Biochemist: Which surface of the target does this nanobody cover?

Structural biologist: A mostly helical patch on a YdhG-like domain-containing protein from Alphaproteobacteria, with exposed nonpolar side chains bordered by charged ones. Every structure and every effect on binding here is computed rather than measured.

Biochemist: Here are the sequences, each numbered sequentially along its chain.

Target: MRPFDDPNVASAYEAFAADTRSGALDLRDLVFATAQELQPAVSVTEALRWGQPAYLSPKGTTIRLGGHTSARFALFVHCQTRLIGEFTSAFPGADRIDGNRAILFDEVGQIDPVRHGWLIARALTYHR

Starting binder: EVQLVESGGGLVQPGGSLTLSCAASGFTSSIDVMAWYRQAPGKKRELVAYIRIDGNTYYMKSVKGRFTISRDNAKNSVYLQMNSLRAEDTAVYYCAAVSLLSPAAYWGQGTLVTVSS

The predicted pose of the binder on its target:
Amino acid sequence: MRPFDDPNVASAYEAFAADTRSGALDLRDLVFATAQELQPAVSVTEALRWGQPAYLSPKGTTIRLGGHTSARFALFVHCQTRLIGEFTSAFPGADRIDGNRAILFDEVGQIDPVRHGWLIARALTYHR
Amino acid sequence: EVQLVESGGGLVQPGGSLTLSCAASGFTSSIDVMAWYRQAPGKKRELVAYIRIDGNTYYMKSVKGRFTISRDNAKNSVYLQMNSLRAEDTAVYYCAAVSLLSPAAYWGQGTLVTVSS
């Protein structure tokens, strides 16, 4: 598990319900793993946006991780990007989706490192 | 045009082995990830294994130790060596290729693997 540099982000993870925290932490690990595997590797800044853990890159759009009223945990992207549309075209029928803004998860086993790693990579490089 | 062509499926007895192959053509950029998915009747398609362009691999828990993924970057080909096959491995196996420079993922047509006595 990657350590936290920002204590405010660490506190936000501690404040999540246990089920949300475990899924959000697994997605967090996937964000950093994906950034490391990109060529060139992408520098990721971890911060808070709207009180949620957020992941920012120099040429990307913001990823947020946290709870959702209709799911155990969620991966959020900016709703005005093409990211959800591209994702659902690339991997049709694979996930529950909230509009143009979120991928919804009901258990950790639903995280697919290829499919969700791809979405993360596209978000981190969105403006390249 | 982008194409992925799978081969190597068939009928095999429990405990047997098969090698699946997938050749990718028509890509204009590097293929960052090549993967095998499978879909059994009435179930969702699930990730079996992937291999990145740098050789880094992943396996789902139920196949780890029995299946081996490999790739030949010069040929844009990916292989899945399936050993110690079980009835629950019966599925249509799909090759997938992902390039981070493309807003799309690409899929093959699938090759059927049946594990039965």

Where do they meet?

Structural biologist: The binder's V33, L47 and Y50 gather around the target's V114, and its Y37 hydrogen-bonds to target D112. CDR3 lies across target W118 and A121, while binder W107 hydrogen-bonds to the backbone of target A90. Each round changes the best design so far, the parent.

Biochemist: How does binding shift, if at all, with S102G?

Structural biologist: S102, in CDR3, grazes target W118 and R122. Predicted binding shifts downward. Glycine gains a backbone hydrogen bond to R122, but its flexibility may make the loop costlier to order.

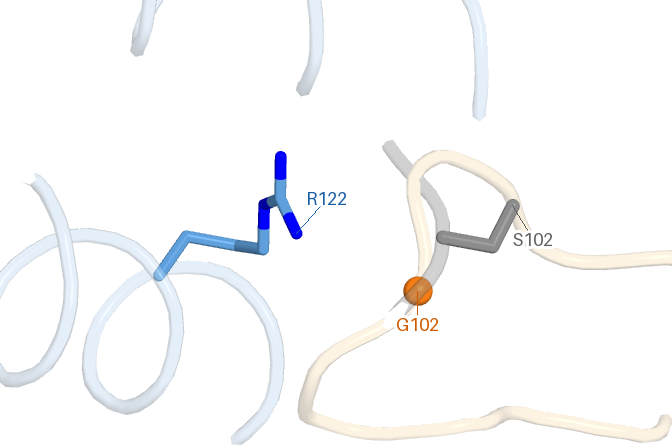
S102G beside target R122, with the old side chain gray, the new one orange and target residues blue. Throughout, dashed lines are the polar contacts of just the one model drawn; the discussion ignores those that don't recur across predictions.

Biochemist: What's the verdict on V98A+S102R?

Structural biologist: In CDR3, V98 rests against target W118, and S102 skims W118 and R122. Very unfavourable, with far weaker predicted binding. No reliable pose emerges. Lost nonpolar bulk or repulsion from R122 could be responsible, but both are guesses.

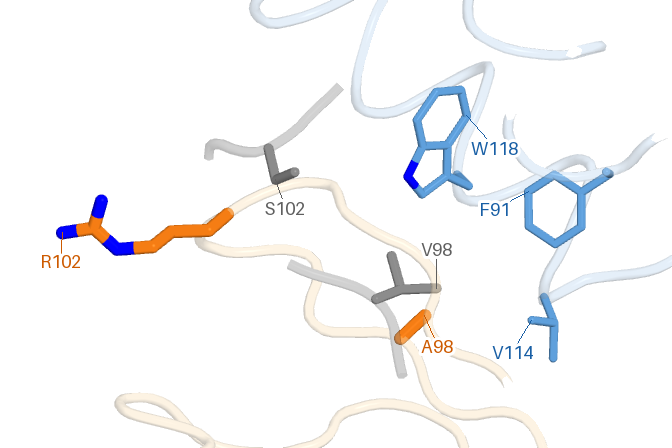
V98A+S102R with target F91, V114 and W118.

Biochemist: Does L100I+L101I+S102G improve complementarity?

Structural biologist: L100 sits against target L38 and A121, while its CDR3 neighbours L101 and S102 brush R122. No, predicted binding worsens greatly. I100 loses L38, I101 stays marginal, G102 bonds to R122, and binder W107 loses its hydrogen bond. Isoleucine's earlier branching may fit poorly, adding to the glycine penalty.

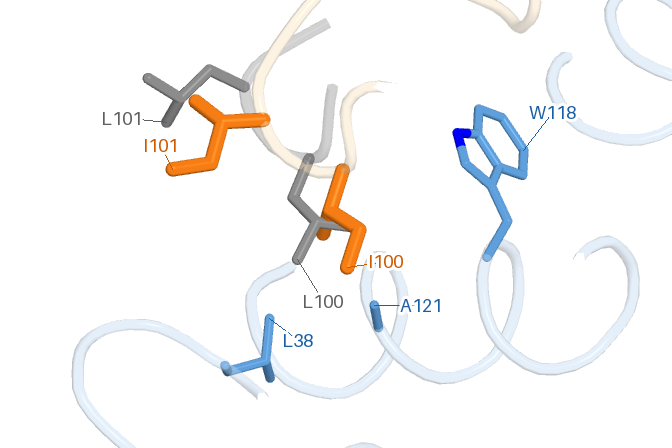
L100I+L101I with target L38, W118 and A121.

Biochemist: Rank L100Y+A105P against the parent: which binds more strongly?

Structural biologist: L100 touches target L38 and A121, and A105, late in CDR3, touches A90 and F91. Neither; they look equivalent in the predictions. Tyrosine adds contact with target W118 and a hydrogen bond to E37. Proline keeps alanine's partners, but the W107 bond goes. Gains and losses may cancel.

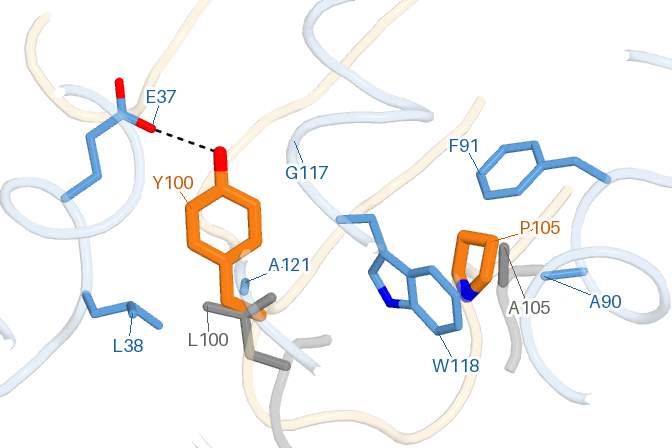
L100Y+A105P with target E37, L38, A90, F91, W118 and A121.

Biochemist: Which way, if any, does D54K+Y58I+L100Q move binding?

Structural biologist: D54 and Y58, in CDR2, have no lasting contacts, whereas L100 meets target L38 and A121. Predicted binding moves sharply downward. K54 grazes target Q39, I58 reaches P113, and Q100 keeps leucine's partners. A polar amide may be costly to bury there, though no change is isolated.

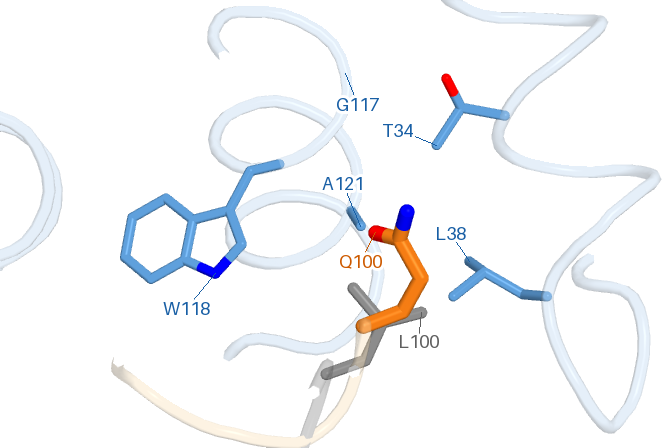
L100Q with target T34, L38, W118 and A121.

Biochemist: What's the verdict on R52Y?

Structural biologist: R52, in CDR2, lies against target E37. Neutral: predicted binding is about unchanged. Tyrosine seems to supply similar packing against E37. The W107 bond disappears, suggesting it is dispensable. The starting design remains the parent.

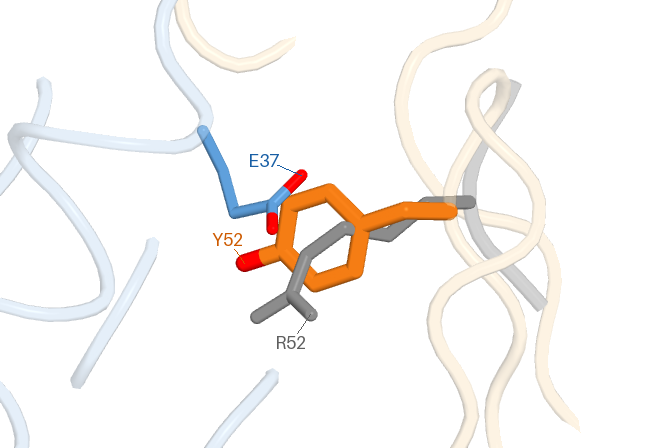
R52Y beside target E37.

Biochemist: Does Y50N+L101I+S102V improve the fit?

Structural biologist: Y50, in CDR2, covers target P113 and V114, while L101 and S102 only brush the target around R122. No, predicted binding is essentially unchanged. N50 keeps just V114, and neither I101 nor V102 holds a contact, so the original side chains appear replaceable.

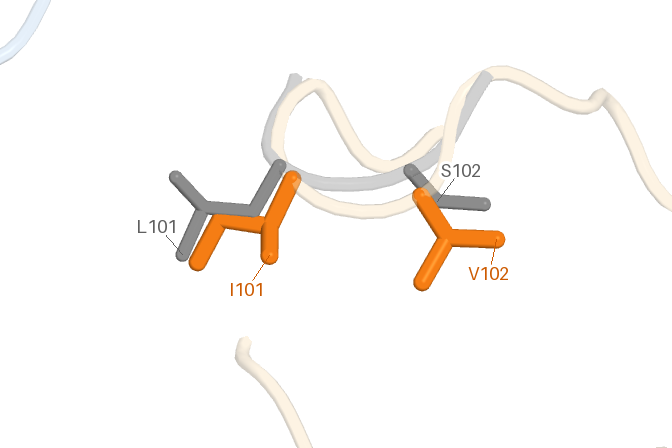
L101I+S102V, with no target residue near enough to draw.

Biochemist: Which binds more strongly, A105P alone or the parent?

Structural biologist: A105 rests on target A90 and F91. The parent is predicted stronger. Proline retains both contacts, but binder V33 leaves target V114 and the W107 bond goes. Its constrained backbone may shift the binder's seating, a cost L100Y perhaps offsets in the earlier pairing.

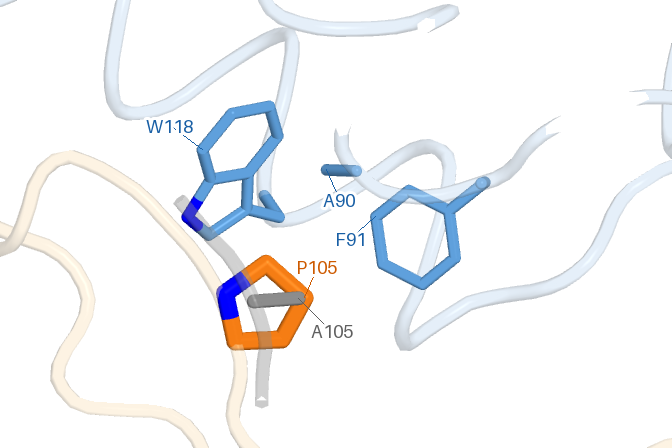
A105P with target A90, F91 and W118.

Biochemist: How does binding respond to S99G+S102G?

Structural biologist: Both CDR3 serines skim target W118, and S102 also R122. Predicted binding falls. The glycines make backbone hydrogen bonds to W118 and R122 respectively, and binder V98 and L101 gain packing, but the V33 contact and W107 bond vanish. Loop flexibility may again outweigh the gains.

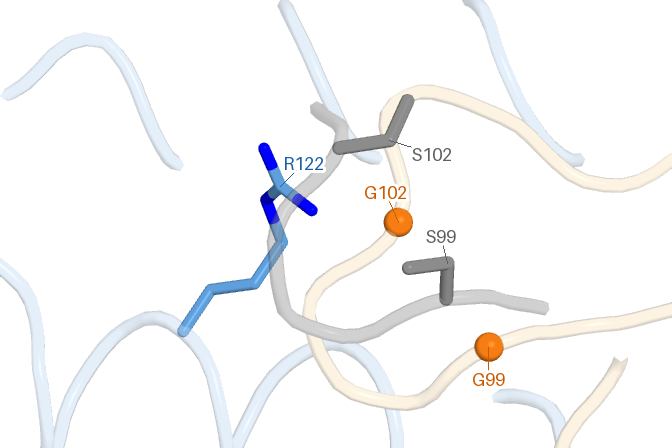
S99G+S102G with target R122.

Biochemist: And the verdict on D54S+S102G?

Structural biologist: D54 has no regular partner, and S102 lightly meets target W118 and R122. Unfavourable, with weaker predicted binding. S54 grazes target E37, and G102's backbone bonds to W118 and R122. Binder L47 loses target D112 and V114, and W107 loses its bond. S102G alone could explain the decline.

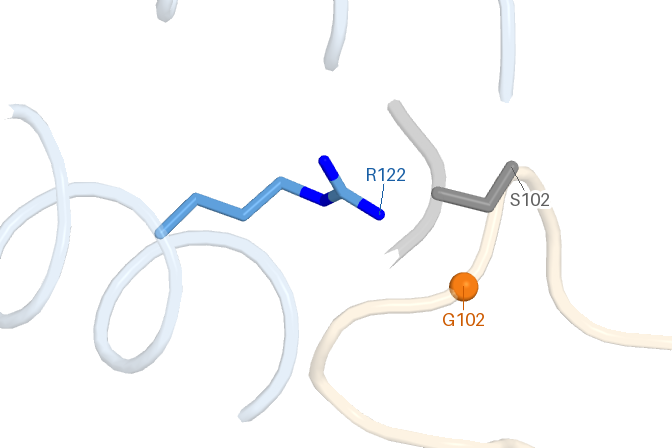
S102G beside target R122.

Biochemist: Does V33I+R52Y+L100F improve complementarity?

Structural biologist: V33, in CDR1, touches target V114; R52 touches E37; L100 touches L38 and A121. Yes, predicted binding improves, making this the new parent. Those contacts persist, and F100 adds packing against target W118 and a backbone bond to R122. Binder N56 now bonds to E37 and S99's backbone to W118, although L47 leaves D112 and the W107 bond goes. The phenyl ring plausibly covers the nonpolar patch better, but the credit belongs to the combination.

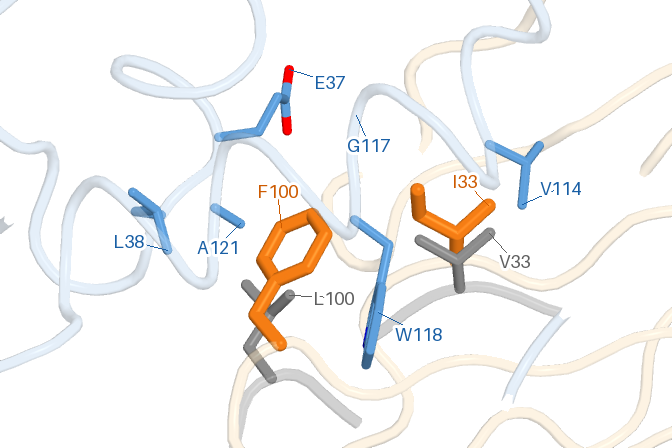
V33I+L100F with target E37, L38, V114, W118 and A121.

Biochemist: From that parent, how does N56R+A105G shift binding?

Structural biologist: N56, in CDR2, hydrogen-bonds to target E37, and A105 rests on F91. It shifts downward in the predictions. R56 forms a salt bridge with E37, while G105 loses F91 and only grazes A90. The charge pair may not repay losing alanine's methyl group and backbone restraint.

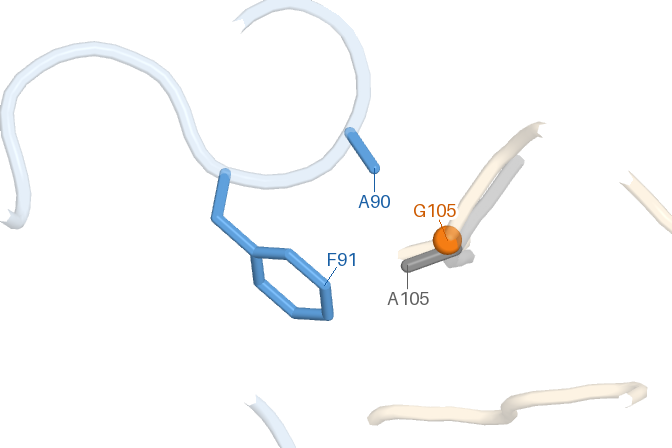
A105G with target A90 and F91.

Biochemist: What's the verdict on D32N?

Structural biologist: D32, in CDR1, makes no consistent contact. Neutral, with similar predicted binding, so the parent stays. N32 brushes target E37 and Q39, and binder L47 picks up P113. The position is probably too peripheral for its charge to matter much.

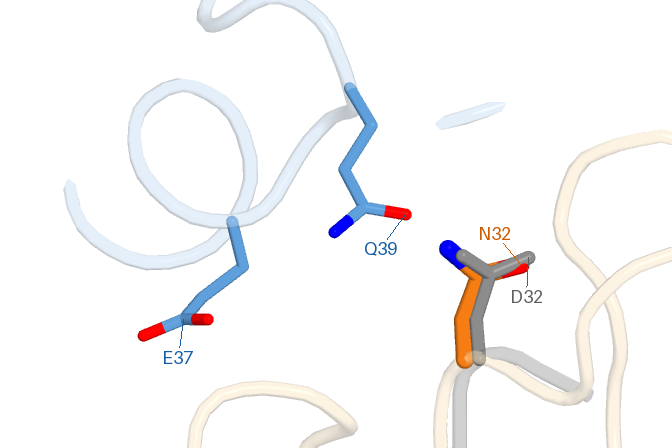
D32N with target E37 and Q39.

Biochemist: Does D54R+A104G make a better match?

Structural biologist: In this parent, D54 sits near target E37, both negatively charged, and A104 in CDR3 skims A90 and W118. Yes, predicted binding improves, and both changes carry forward. R54 hydrogen-bonds to the backbone of target L38, while G104 stays marginal. Relieved repulsion and the new bond are likely reasons, though D54R isn't tested alone.

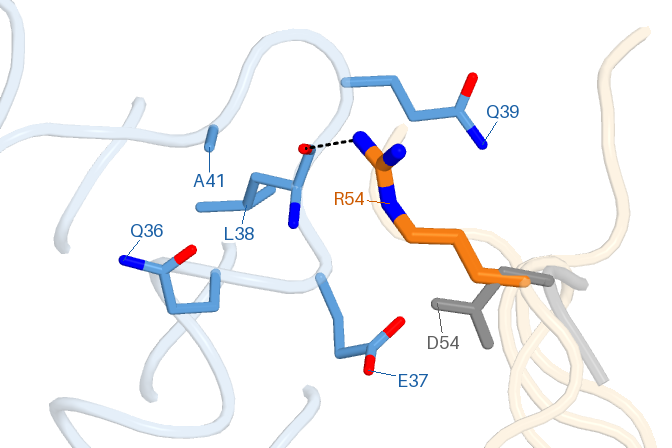
D54R with target Q36, E37, L38, Q39 and A41.

Biochemist: Rank I53S+R54S+V98W against this parent.

Structural biologist: I53, in CDR2, grazes target Q39; R54 bonds to L38's backbone; V98 nestles against V114 and W118. The parent is predicted far stronger. S53 loses contact, S54 bonds to E37 instead, and W98 keeps valine's partners. Binder Y37 loses packing against target D112, and F100 and L101 lose backbone bonds to R122. Tryptophan may wedge the surfaces apart, and removing arginine may also cost.

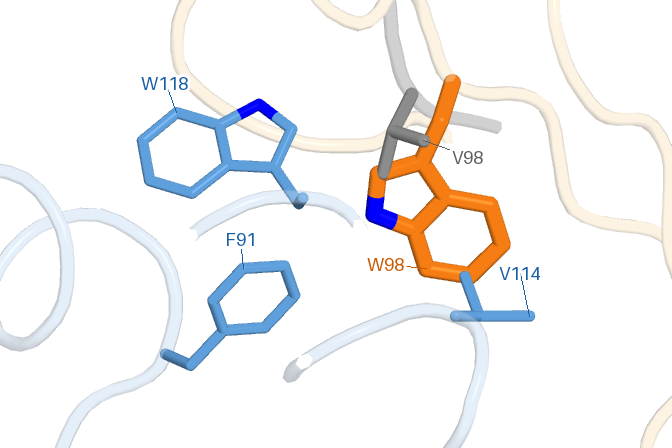
V98W with target F91, V114 and W118.

Biochemist: Does binding shift with Y58G?

Structural biologist: Y58, in CDR2, has no stable target contact. Predicted binding shifts upward, and this becomes the parent. Glycine has none either, so the contacts don't explain the gain.

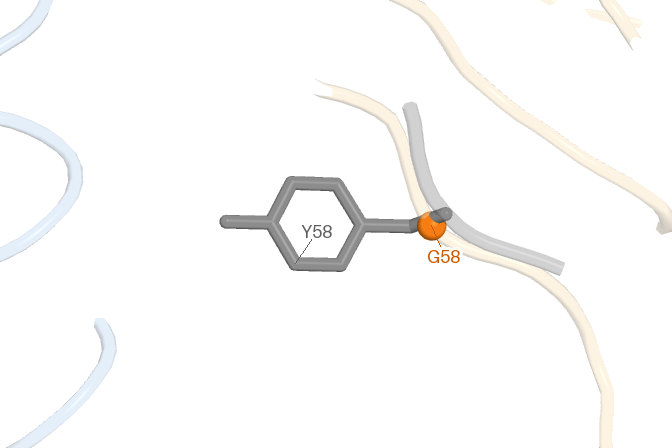
Y58G, with no target residue near enough to draw.

Biochemist: What's the verdict on A35V+F100Y?

Structural biologist: A35, in CDR1, just reaches target V114. F100 lies against E37, L38, W118 and A121, with a backbone bond to R122. Strongly unfavourable, with much weaker predicted binding. V35 presses against V114, Y100 keeps all those partners except E37, and binder S102 gains a backbone bond to R122. Since tyrosine seems tolerated in L100Y+A105P, crowding by valine is plausible, but the hydroxyl could also be costly in this parent.

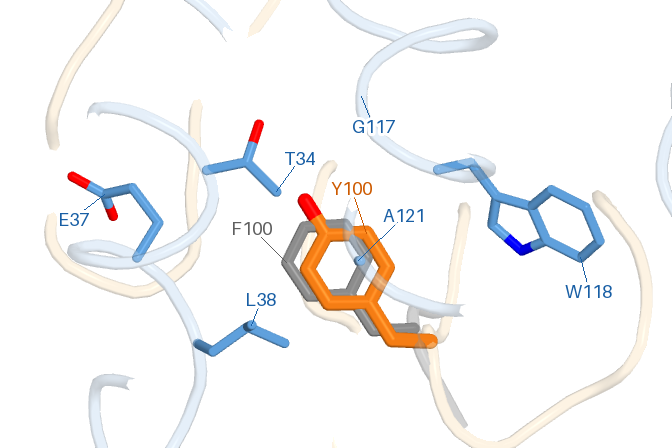
F100Y with target T34, E37, L38, W118 and A121.

Biochemist: Does Y52R+R54D improve complementarity?

Structural biologist: Y52 leans on target E37, and R54 bonds to the backbones of Q36 and L38. No, predicted binding worsens. R52 makes a salt bridge with E37, and binder L47, P103 and A105 gain packing, but D54 holds no contact and N56 loses its E37 bond. With R52Y neutral earlier, aspartate near that glutamate is the likelier cause.

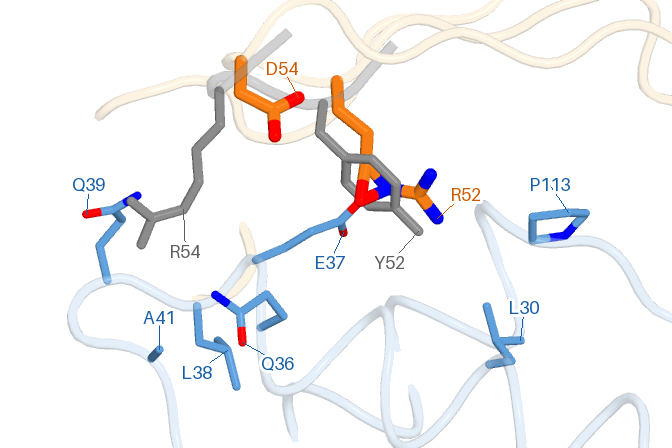
Y52R+R54D with target Q36, E37, L38, Q39 and P113.

Biochemist: Which design is best overall?

Structural biologist: The one carrying V33I+R52Y+D54R+Y58G+L100F+A104G. It is predicted to bind far better than the start, with a confidently modelled interface.

Its sequence: EVQLVESGGGLVQPGGSLTLSCAASGFTSSIDIMAWYRQAPGKKRELVAYIYIRGNTGYMKSVKGRFTISRDNAKNSVYLQMNSLRAEDTAVYYCAAVSFLSPGAYWGQGTLVTVSS

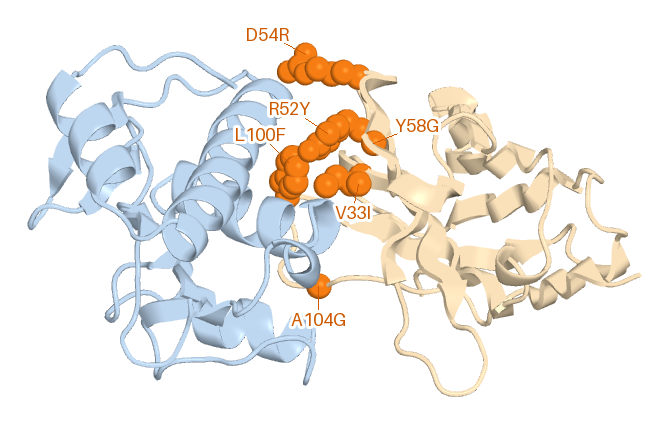
The final complex, target pale blue and binder pale orange, with side chains that differ from the start as orange spheres.

Biochemist: So what does this target want from a binder?

Structural biologist: The predictions favor well-sized nonpolar side chains at the centre: binder F100 over target L38, W118 and A121, V98 against V114 and W118, and A105 on F91. Binder I33, L47 and Y50 surround target V114, though position 50 seems to tolerate asparagine, and Y37 bonds to D112.

At the rim, they favor hydrogen-bond donors: binder R54 reaching the backbone of target Q36 and L38, and N56 meeting E37, with Y52 packed alongside. The CDR3 backbone bonds to target W118 and R122. Glycine is favored at binder position 58, for unclear reasons, and accepted at 104.

They disfavor glycine at 102 and proline at 105, each seen alone. Less certainly, from combined changes, they argue against an acid at 54, much smaller or larger residues at 98, glutamine or isoleucine at 100, glycine at 105, and extra bulk at 35. An added hydrogen bond or salt bridge does not guarantee better predicted binding.